# Fitting a nanobody to a bacterial DUF1330 protein

How can a binder cover hydrophobic side chains while accommodating the charges among them? This site on a bacterial DUF1330 domain-containing protein posed that problem, with isoleucine, proline and phenylalanine lying beside glutamate and lysine on a mostly helical surface. All structures and binding effects here, however reasonable they look, were computed rather than measured.

Target: MVFITNLIYINPGQEQVFDEFEKIAIPIMSKYKGKMLARIRPGKDAFIEQSIESPYEIHLGEFESEEDFNAFLKDDERKQFLHLKEKAIRSTVLVTGRRAGI

Starting nanobody: EVQLVESGGGLVQPGRSLTLSCAASGFTVSDYLVGWYRQAPGKQRELVAAIFSEYQGFADSVKGRFTISRDNAKNSIYLQMNSLRPEDTALYYCARRWIKGLPLDQVWGQGTQVTVSS

This is the structural model for those sequences.
């Protein structure tokens, strides 16, 4: 089991393009045994303590394996629409890991 | 009740053009991601082109040669295939998928054969 945390920073004014890309990309996760655990668009008051730039969205996801996650990233449909991602997303902070104390 | 019916396939010479049509019933094409897939003998099915909202995507092998369009009034999508090559020979399918909810829900047509040979 691989857990994904993704902090997403978008280009100003590209909220609609981002939303459309996510409509294409997020459902594809299930094709590769992936699951969106939480999709958070934090408000202004969401951060109690903060040393990072406020992300536009935070995604918590999981895949059964790292191979499944890598296959998701290479999916043909996702790849054909990557120009939307490139237009909308300025940068991300992606962390992968395992659940401790299992 | 949900149906996709492909037409326009045939035998053509290399360098020629074909237009494939996909007529949809039981749903509104503009509400879904709808695309053209192809499968050559002995190969896996591949996505050729897709349309969702105002956005389009293409496989690298067809960029600049194929275009995709949607006619909302006729509830149809079209694949214009120009500069056809023998490697474009395949059974071409129209498919739609739901963009909300999990798992993915895909509906397929029965396919139309395109054969490119001298």
């Amino acid at each position: 089991m691989v857990f994904i945390t993704n902090l997403i920073y978008i280009n100003p004014g590209q909220e609609q393009v981002f939303d459309e890309f996510e409509k294409i990309a997020i459902p594809i996760m299930s094709k590769y045994k992936g699951k969106m655990l939480a999709r958070i668009r934090p408000g202004k008051d969401a951060f109690i303590e903060q040393s990072i730039e406020s992300p536009y969205e935070i995604h918590l996801g999981e895949f059964e394996s790292e191979e499944d996650f890598n296959a998701f990233l290479k999916d043909d449909e996702r790849k054909q629409f990557l120009h939307l991602k490139e237009k909308a997303i300025r940068s991300t902070v992606l962390v992968t890991g395992r659940r401790a104390g299992i | 009740e949900v149906q996709l019916v492909e037409s326009g396939g045939g035998l053509v010479q290399p360098g020629r053009s074909l237009t494939l049509s996909c007529a949809a019933s039981g749903f509104t094409v503009s509400d879904y991601l709808v695309g053209w897939y192809r499968q050559a003998p002995g190969k896996q099915r591949e996505l050729v082109a897709a349309i969702f909202s105002e956005y389009q995507g293409f496989a690298d092998s067809v960029k600049g040669r194929f275009t995709i369009s949607r006619d909302n009034a006729k509830n149809s999508i079209y694949l214009q295939m120009n500069s056809l090559r023998p490697e474009d020979t395949a059974l071409y399918y129209c498919a739609r998928r739901w963009i909300k909810g999990l798992p993915l829900d895909q509906v397929w047509g029965q396919g139309t054969q395109v054969t490119v040979s001298s």

Numbering ran sequentially along each chain, not by an antibody scheme. Each trial was compared with the working design, the best nanobody up to that point.

## The binding loops and the target's helices

In trial 1, serine in place of Pro103 in CDR3 made predicted binding much weaker. The proline had no lasting target contact, and the variant could not be placed reliably, so contacts did not explain the result. Proline's rigid ring may have shaped the loop.

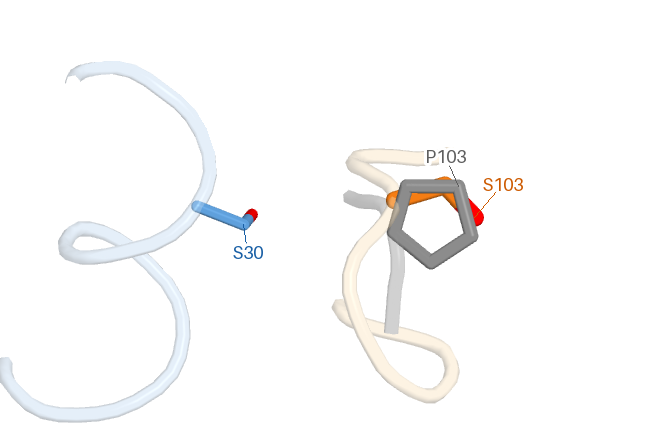
Serine (orange) in place of Pro103 (gray), overlaid on the earlier pose, with target Ser30 (blue). Dashes in these pictures mark polar contacts in a single prediction; the text goes by what most predictions agree on, which may be fewer bonds.

Trial 2 combined tryptophan in place of Phe52 in CDR2 with glutamine in place of Arg97 in CDR3, for a large predicted loss. Phe52 had rested against target Glu20, Lys23 and Ile24. Arg97 had formed a salt bridge with target Glu77 and a hydrogen bond to the Ile24 backbone. No dependable complex emerged, and either the bulkier ring or the missing charge could have been responsible.

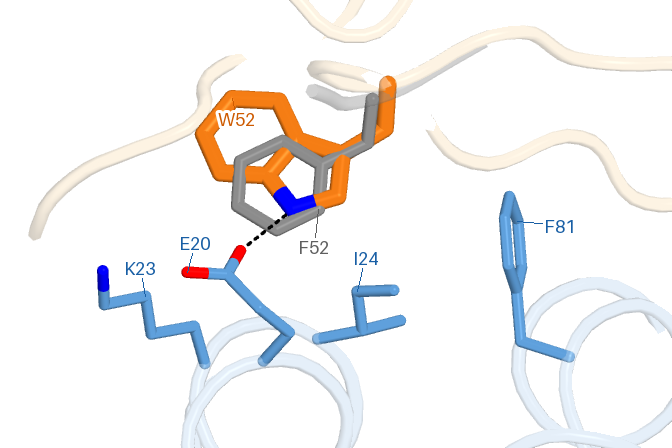
Tryptophan in place of Phe52, with target Glu20, Lys23, Ile24 and Phe81.

With glycine in place of Tyr55 in CDR2 and isoleucine in place of Leu104 in CDR3, computed binding went down sharply in trial 3. Tyr55 had covered target Glu20, Phe81 and Leu84, while Leu104 had met Pro27. The new arrangement was uncertain, but glycine had no side chain to cover that partly hydrophobic patch.

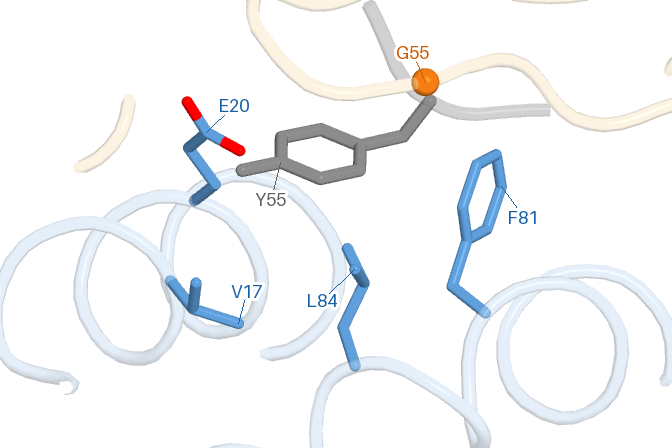
Glycine in place of Tyr55, with target Val17, Glu20, Phe81 and Leu84.

Trial 4 put serine in place of Gly57 in CDR2 and methionine in place of Arg97, with a strongly negative predicted effect. Gly57 had only grazed target Gln80 and Phe81. The variant's contacts were unclear, although methionine, long but uncharged, could not have kept the salt bridge.

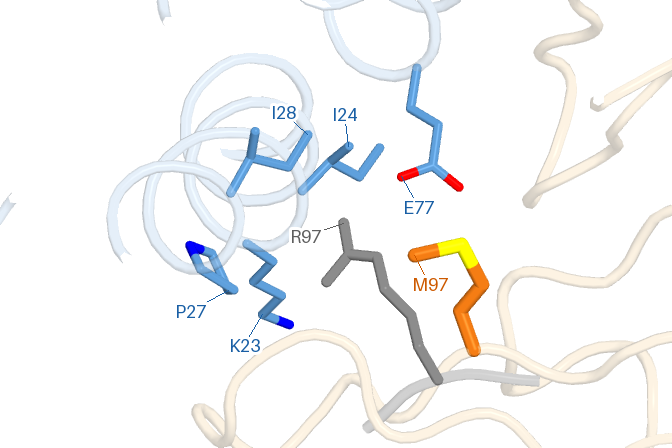
Methionine in place of Arg97, with target Ile24, Pro27 and Glu77.

Serine in place of Arg97, alone in trial 5, weakened predicted binding. No trustworthy pose remained, plausibly because a short, neutral side chain could not link the target's Ile24 backbone and Glu77 as arginine had.

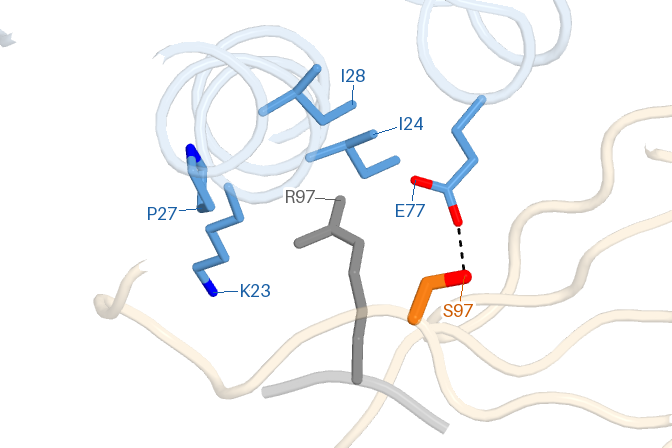
Serine in place of Arg97, with target Ile24, Pro27 and Glu77.

Trial 6 paired methionine in place of Gly57 with tyrosine in place of Pro103, and the predicted loss was large. Neither original residue had much target contact, and the new ones could not be located with confidence. Added bulk or altered loop shape may have mattered.

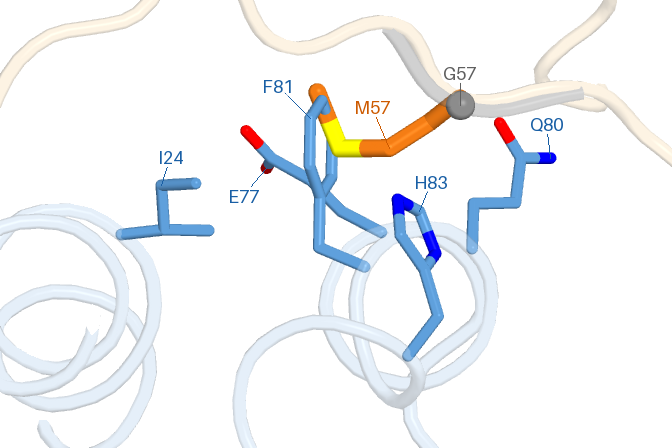
Methionine in place of Gly57, overlaid on the earlier pose, with target Glu77, Gln80 and Phe81.

In trial 7, methionine in place of Arg97 and leucine in place of Ile99, both in CDR3, left predicted binding far weaker. Ile99 had lightly brushed target Lys23 and Pro27, and the variant had no clear binding arrangement. Every replacement of Arg97 had fared poorly, though leucine's share here was unknown.

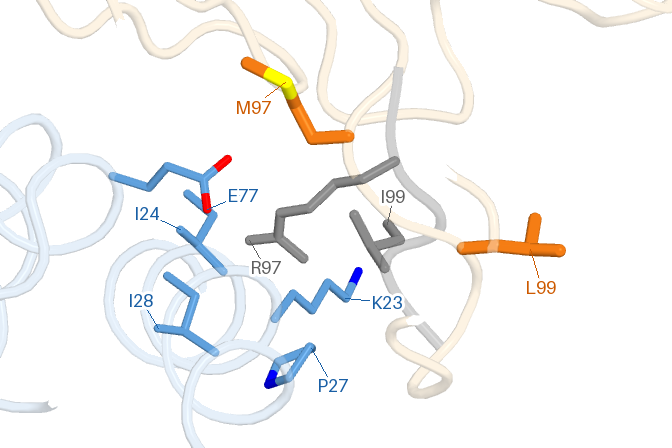
Methionine in place of Arg97 and leucine in place of Ile99, with target Lys23, Ile24, Pro27 and Glu77.

## Around target Pro27 and Glu20

Trial 8 tested serine in place of Gly57 and tyrosine in place of Leu104, leaving computed binding about level. Ser57 lay against target Gln80 and Phe81 and hydrogen-bonded to the former. Where leucine had met only target Pro27, Tyr104 also reached Ile28 and Lys31 and hydrogen-bonded to Glu77. The added contacts brought no net benefit.

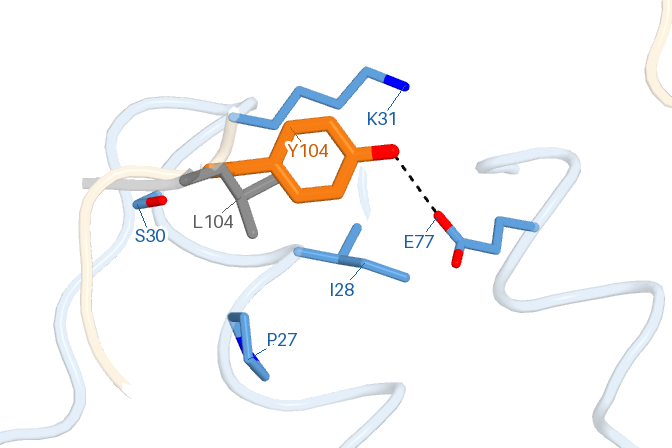
Tyrosine in place of Leu104, with target Pro27, Ile28, Lys31 and Glu77.

Isoleucine in place of Leu104 had a neutral predicted effect in trial 9, although its packing extended from target Pro27 to Ile28 and Lys31. This tolerance suggested that losing Tyr55 had been the main problem in trial 3.

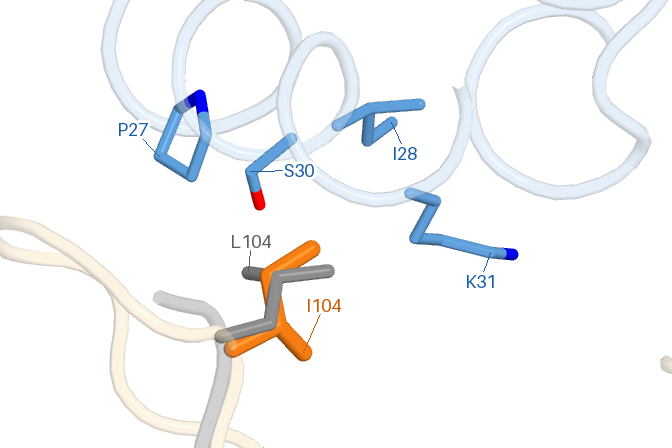
Isoleucine in place of Leu104, with target Pro27, Ile28, Ser30 and Lys31.

In trial 10, asparagine in place of Ser53 in CDR2 left predicted binding essentially unchanged. A faint contact with target Glu20 became a hydrogen bond, perhaps worth little more than the bonds to water it replaced. The starting nanobody remained the working design.

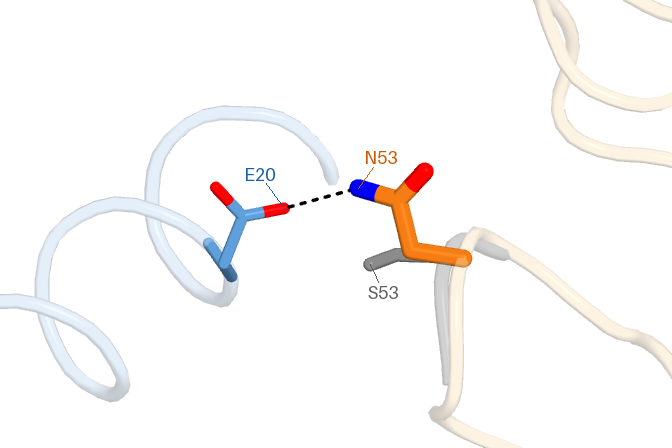
Asparagine in place of Ser53, with target Glu20.

Trial 11 put glutamate in place of Lys100 and tyrosine in place of Leu104, both in CDR3, for a large predicted gain. Lys100 had made no persistent contact, whereas Glu100 just reached target Lys23. Tyr104 repeated its trial 8 contacts and added a backbone hydrogen bond with target Ser30, while the binder's Arg97 shifted its packing from target Glu77 to Ile24. Reversing the charge near Lys23 may have helped, but neither change was tested alone. Both entered the working design.

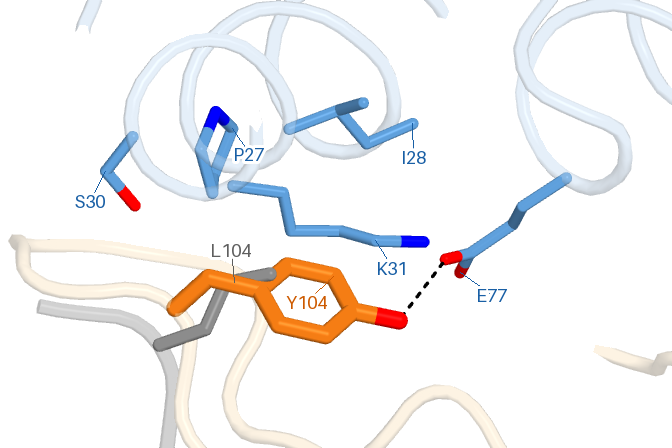
Tyrosine in place of Leu104, with target Pro27, Ile28, Ser30, Lys31 and Glu77.

## Around target Gln80, Lys23 and their neighbours

With tyrosine in place of Phe58 in CDR2 and asparagine in place of Trp98 in CDR3, computed binding went up in trial 12. Tyr58 skimmed target Gln80 as phenylalanine had, and Asn98 grazed target Pro27 where tryptophan had no stable contact. The binder's Leu47 lost its packing against target Asp76. These contacts did not explain the gain. Both changes were carried forward.

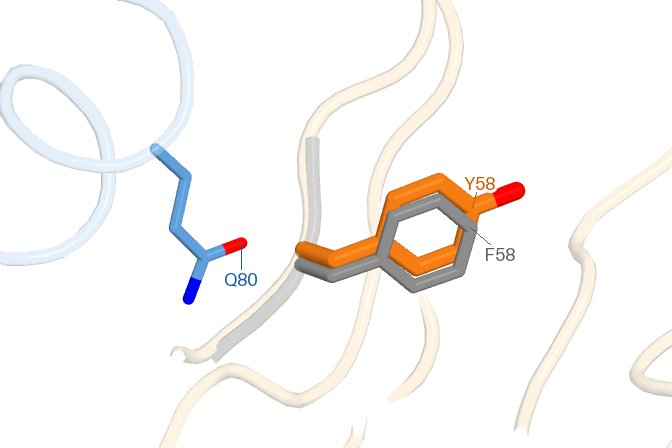
Tyrosine in place of Phe58, with target Gln80.

Trial 13, tryptophan in place of Glu100, had a negative predicted effect. Glutamate had only brushed target Lys23 and Pro27, whereas tryptophan pressed against Lys23 and Ile26 and made a backbone-to-backbone hydrogen bond with Lys23. A negative charge near that lysine may have been worth more than the packing.

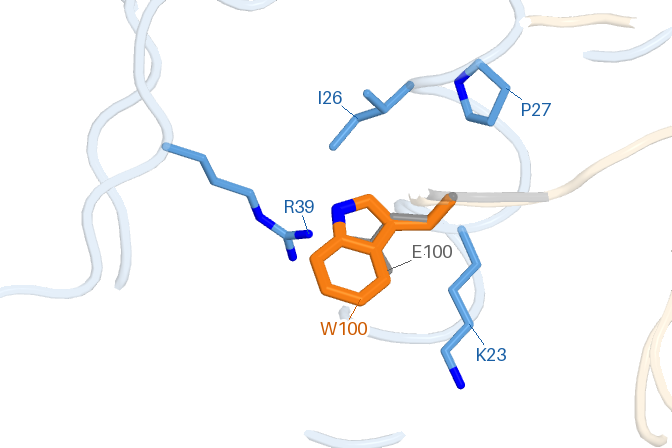
Tryptophan in place of Glu100, with target Lys23, Ile26, Pro27 and Arg39.

Leucine in place of Tyr55 and arginine in place of Tyr104 brought a large predicted loss in trial 14. Tyr55 had lain against target Glu20 and Leu84, and Tyr104 against Pro27, Ile28 and Lys31. The variant could not be positioned reliably. Losing either ring, or bringing a positive charge near target Lys31, might have accounted for it.

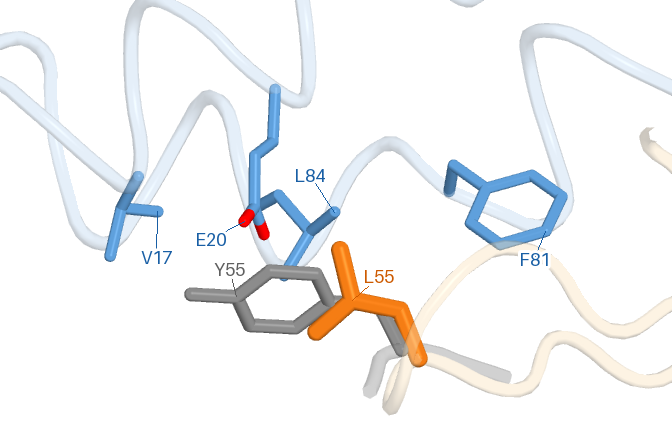
Leucine in place of Tyr55, with target Val17, Glu20, Phe81 and Leu84.

Trial 15 put threonine in place of Gln56 and glutamine in place of Tyr58, both in CDR2, and computed binding held about steady. Thr56 kept the backbone hydrogen bond with target His83, Gln58 gained one with target Gln80, and the binder's Asp60 formed a salt bridge with target Lys79. The extra polar contacts gave no clear advantage, and neither change was kept.

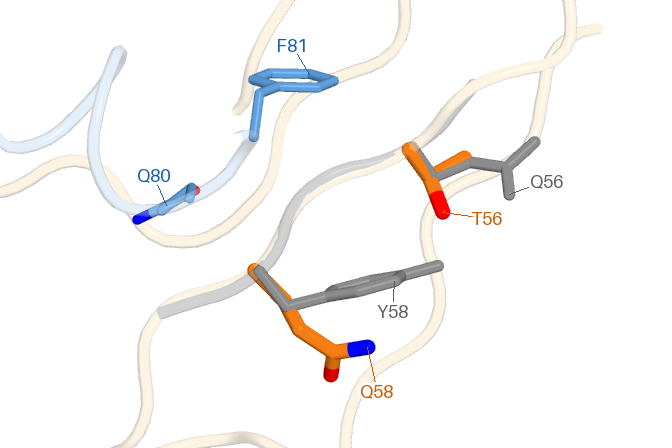
Threonine in place of Gln56 and glutamine in place of Tyr58, with target Gln80 and Phe81.

In trial 16, arginine in place of Ser53 made no appreciable difference to predicted binding and was not retained. Unlike serine, it packed against target Glu20 and formed a salt bridge, but repulsion from nearby target Lys23 may have offset that attraction.

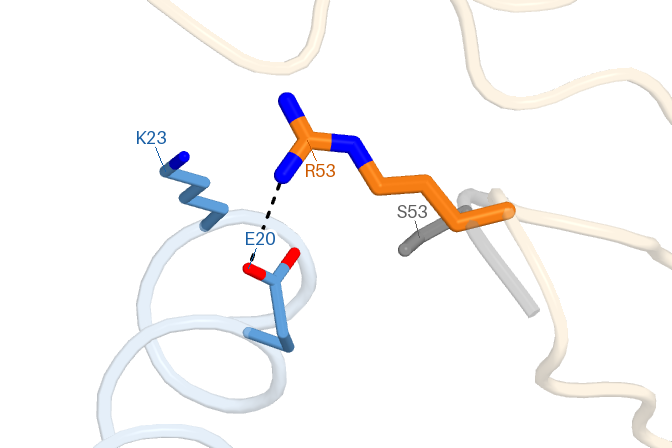
Arginine in place of Ser53, with target Glu20 and Lys23.

Trial 17 combined tyrosine in place of Gln56 with valine in place of Glu100, and predicted binding was weaker. Tyr56 preserved the backbone hydrogen bond with target His83. Val100 packed against target Lys23, Ile26 and Pro27 and bonded backbone to backbone with Lys23. As in trial 13, trading charge for packing may have been costly, though Tyr56 could have contributed.

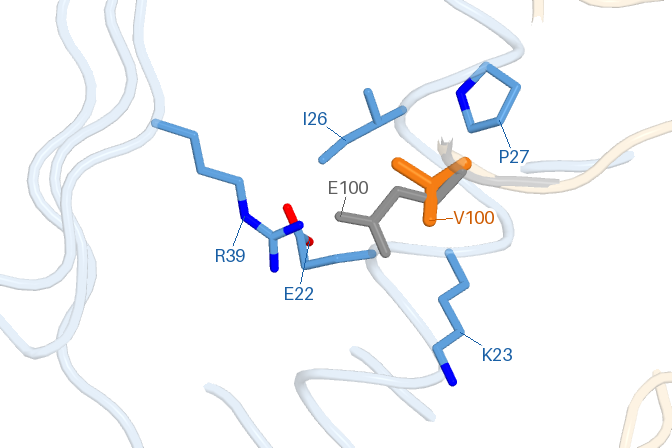
Valine in place of Glu100, with target Lys23, Ile26 and Pro27.

Tryptophan in place of Leu102 in CDR3 made predicted binding stronger in trial 18, and the change was kept. Leucine had scarcely reached target Pro27, whereas the broad indole spread across Ile26, Pro27, Met29, Ser30, Gly34 and Lys35, probably burying more surface. The binder's Leu47 also regained its packing against target Asp76, and Tyr104 settled against target Glu77.

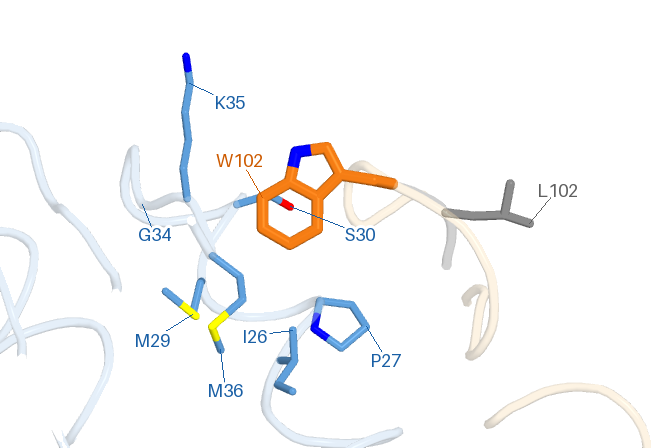
Tryptophan in place of Leu102, with target Ile26, Pro27, Met29, Ser30, Gly34 and Lys35.

## The whole interface

The best design differed from the start by Tyr58, Asn98, Glu100, Trp102 and Tyr104. Its predicted binding was far stronger, and its interface was modelled with confidence.

Final nanobody: EVQLVESGGGLVQPGRSLTLSCAASGFTVSDYLVGWYRQAPGKQRELVAAIFSEYQGYADSVKGRFTISRDNAKNSIYLQMNSLRPEDTALYYCARRNIEGWPYDQVWGQGTQVTVSS

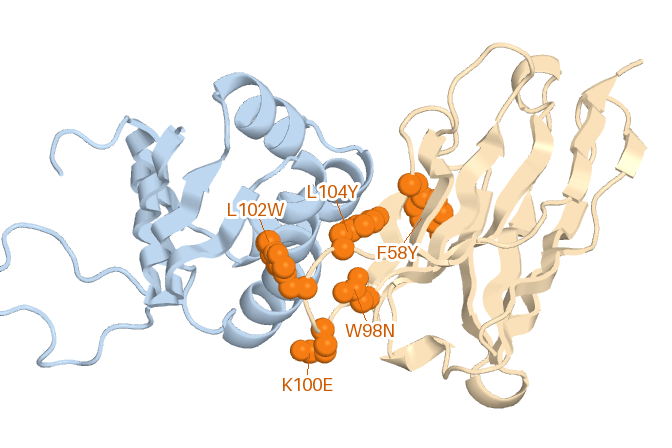
The final complex, with the target pale blue, the binder pale orange and the changed side chains as orange spheres.

The predictions favored a binder that covered target Ile24, Phe81 and Leu84 with Leu33, Ala50 and the aromatic Phe52 and Tyr55, supported by backbone hydrogen bonds at Leu47 and Gln56. In CDR3, they favored arginine at 97 to link target Glu77 with the Ile24 backbone, glutamate over hydrophobic residues at 100 near target Lys23, and a large aromatic side chain at 102. Tyrosine at 104 suited the target's Pro27 patch, at least alongside Glu100.

The changes to avoid were replacing Arg97 or Pro103 and, on less direct evidence, removing the Tyr55 ring. Extra polar contacts from binder positions 53, 57 and 58 brought no evident predicted gain.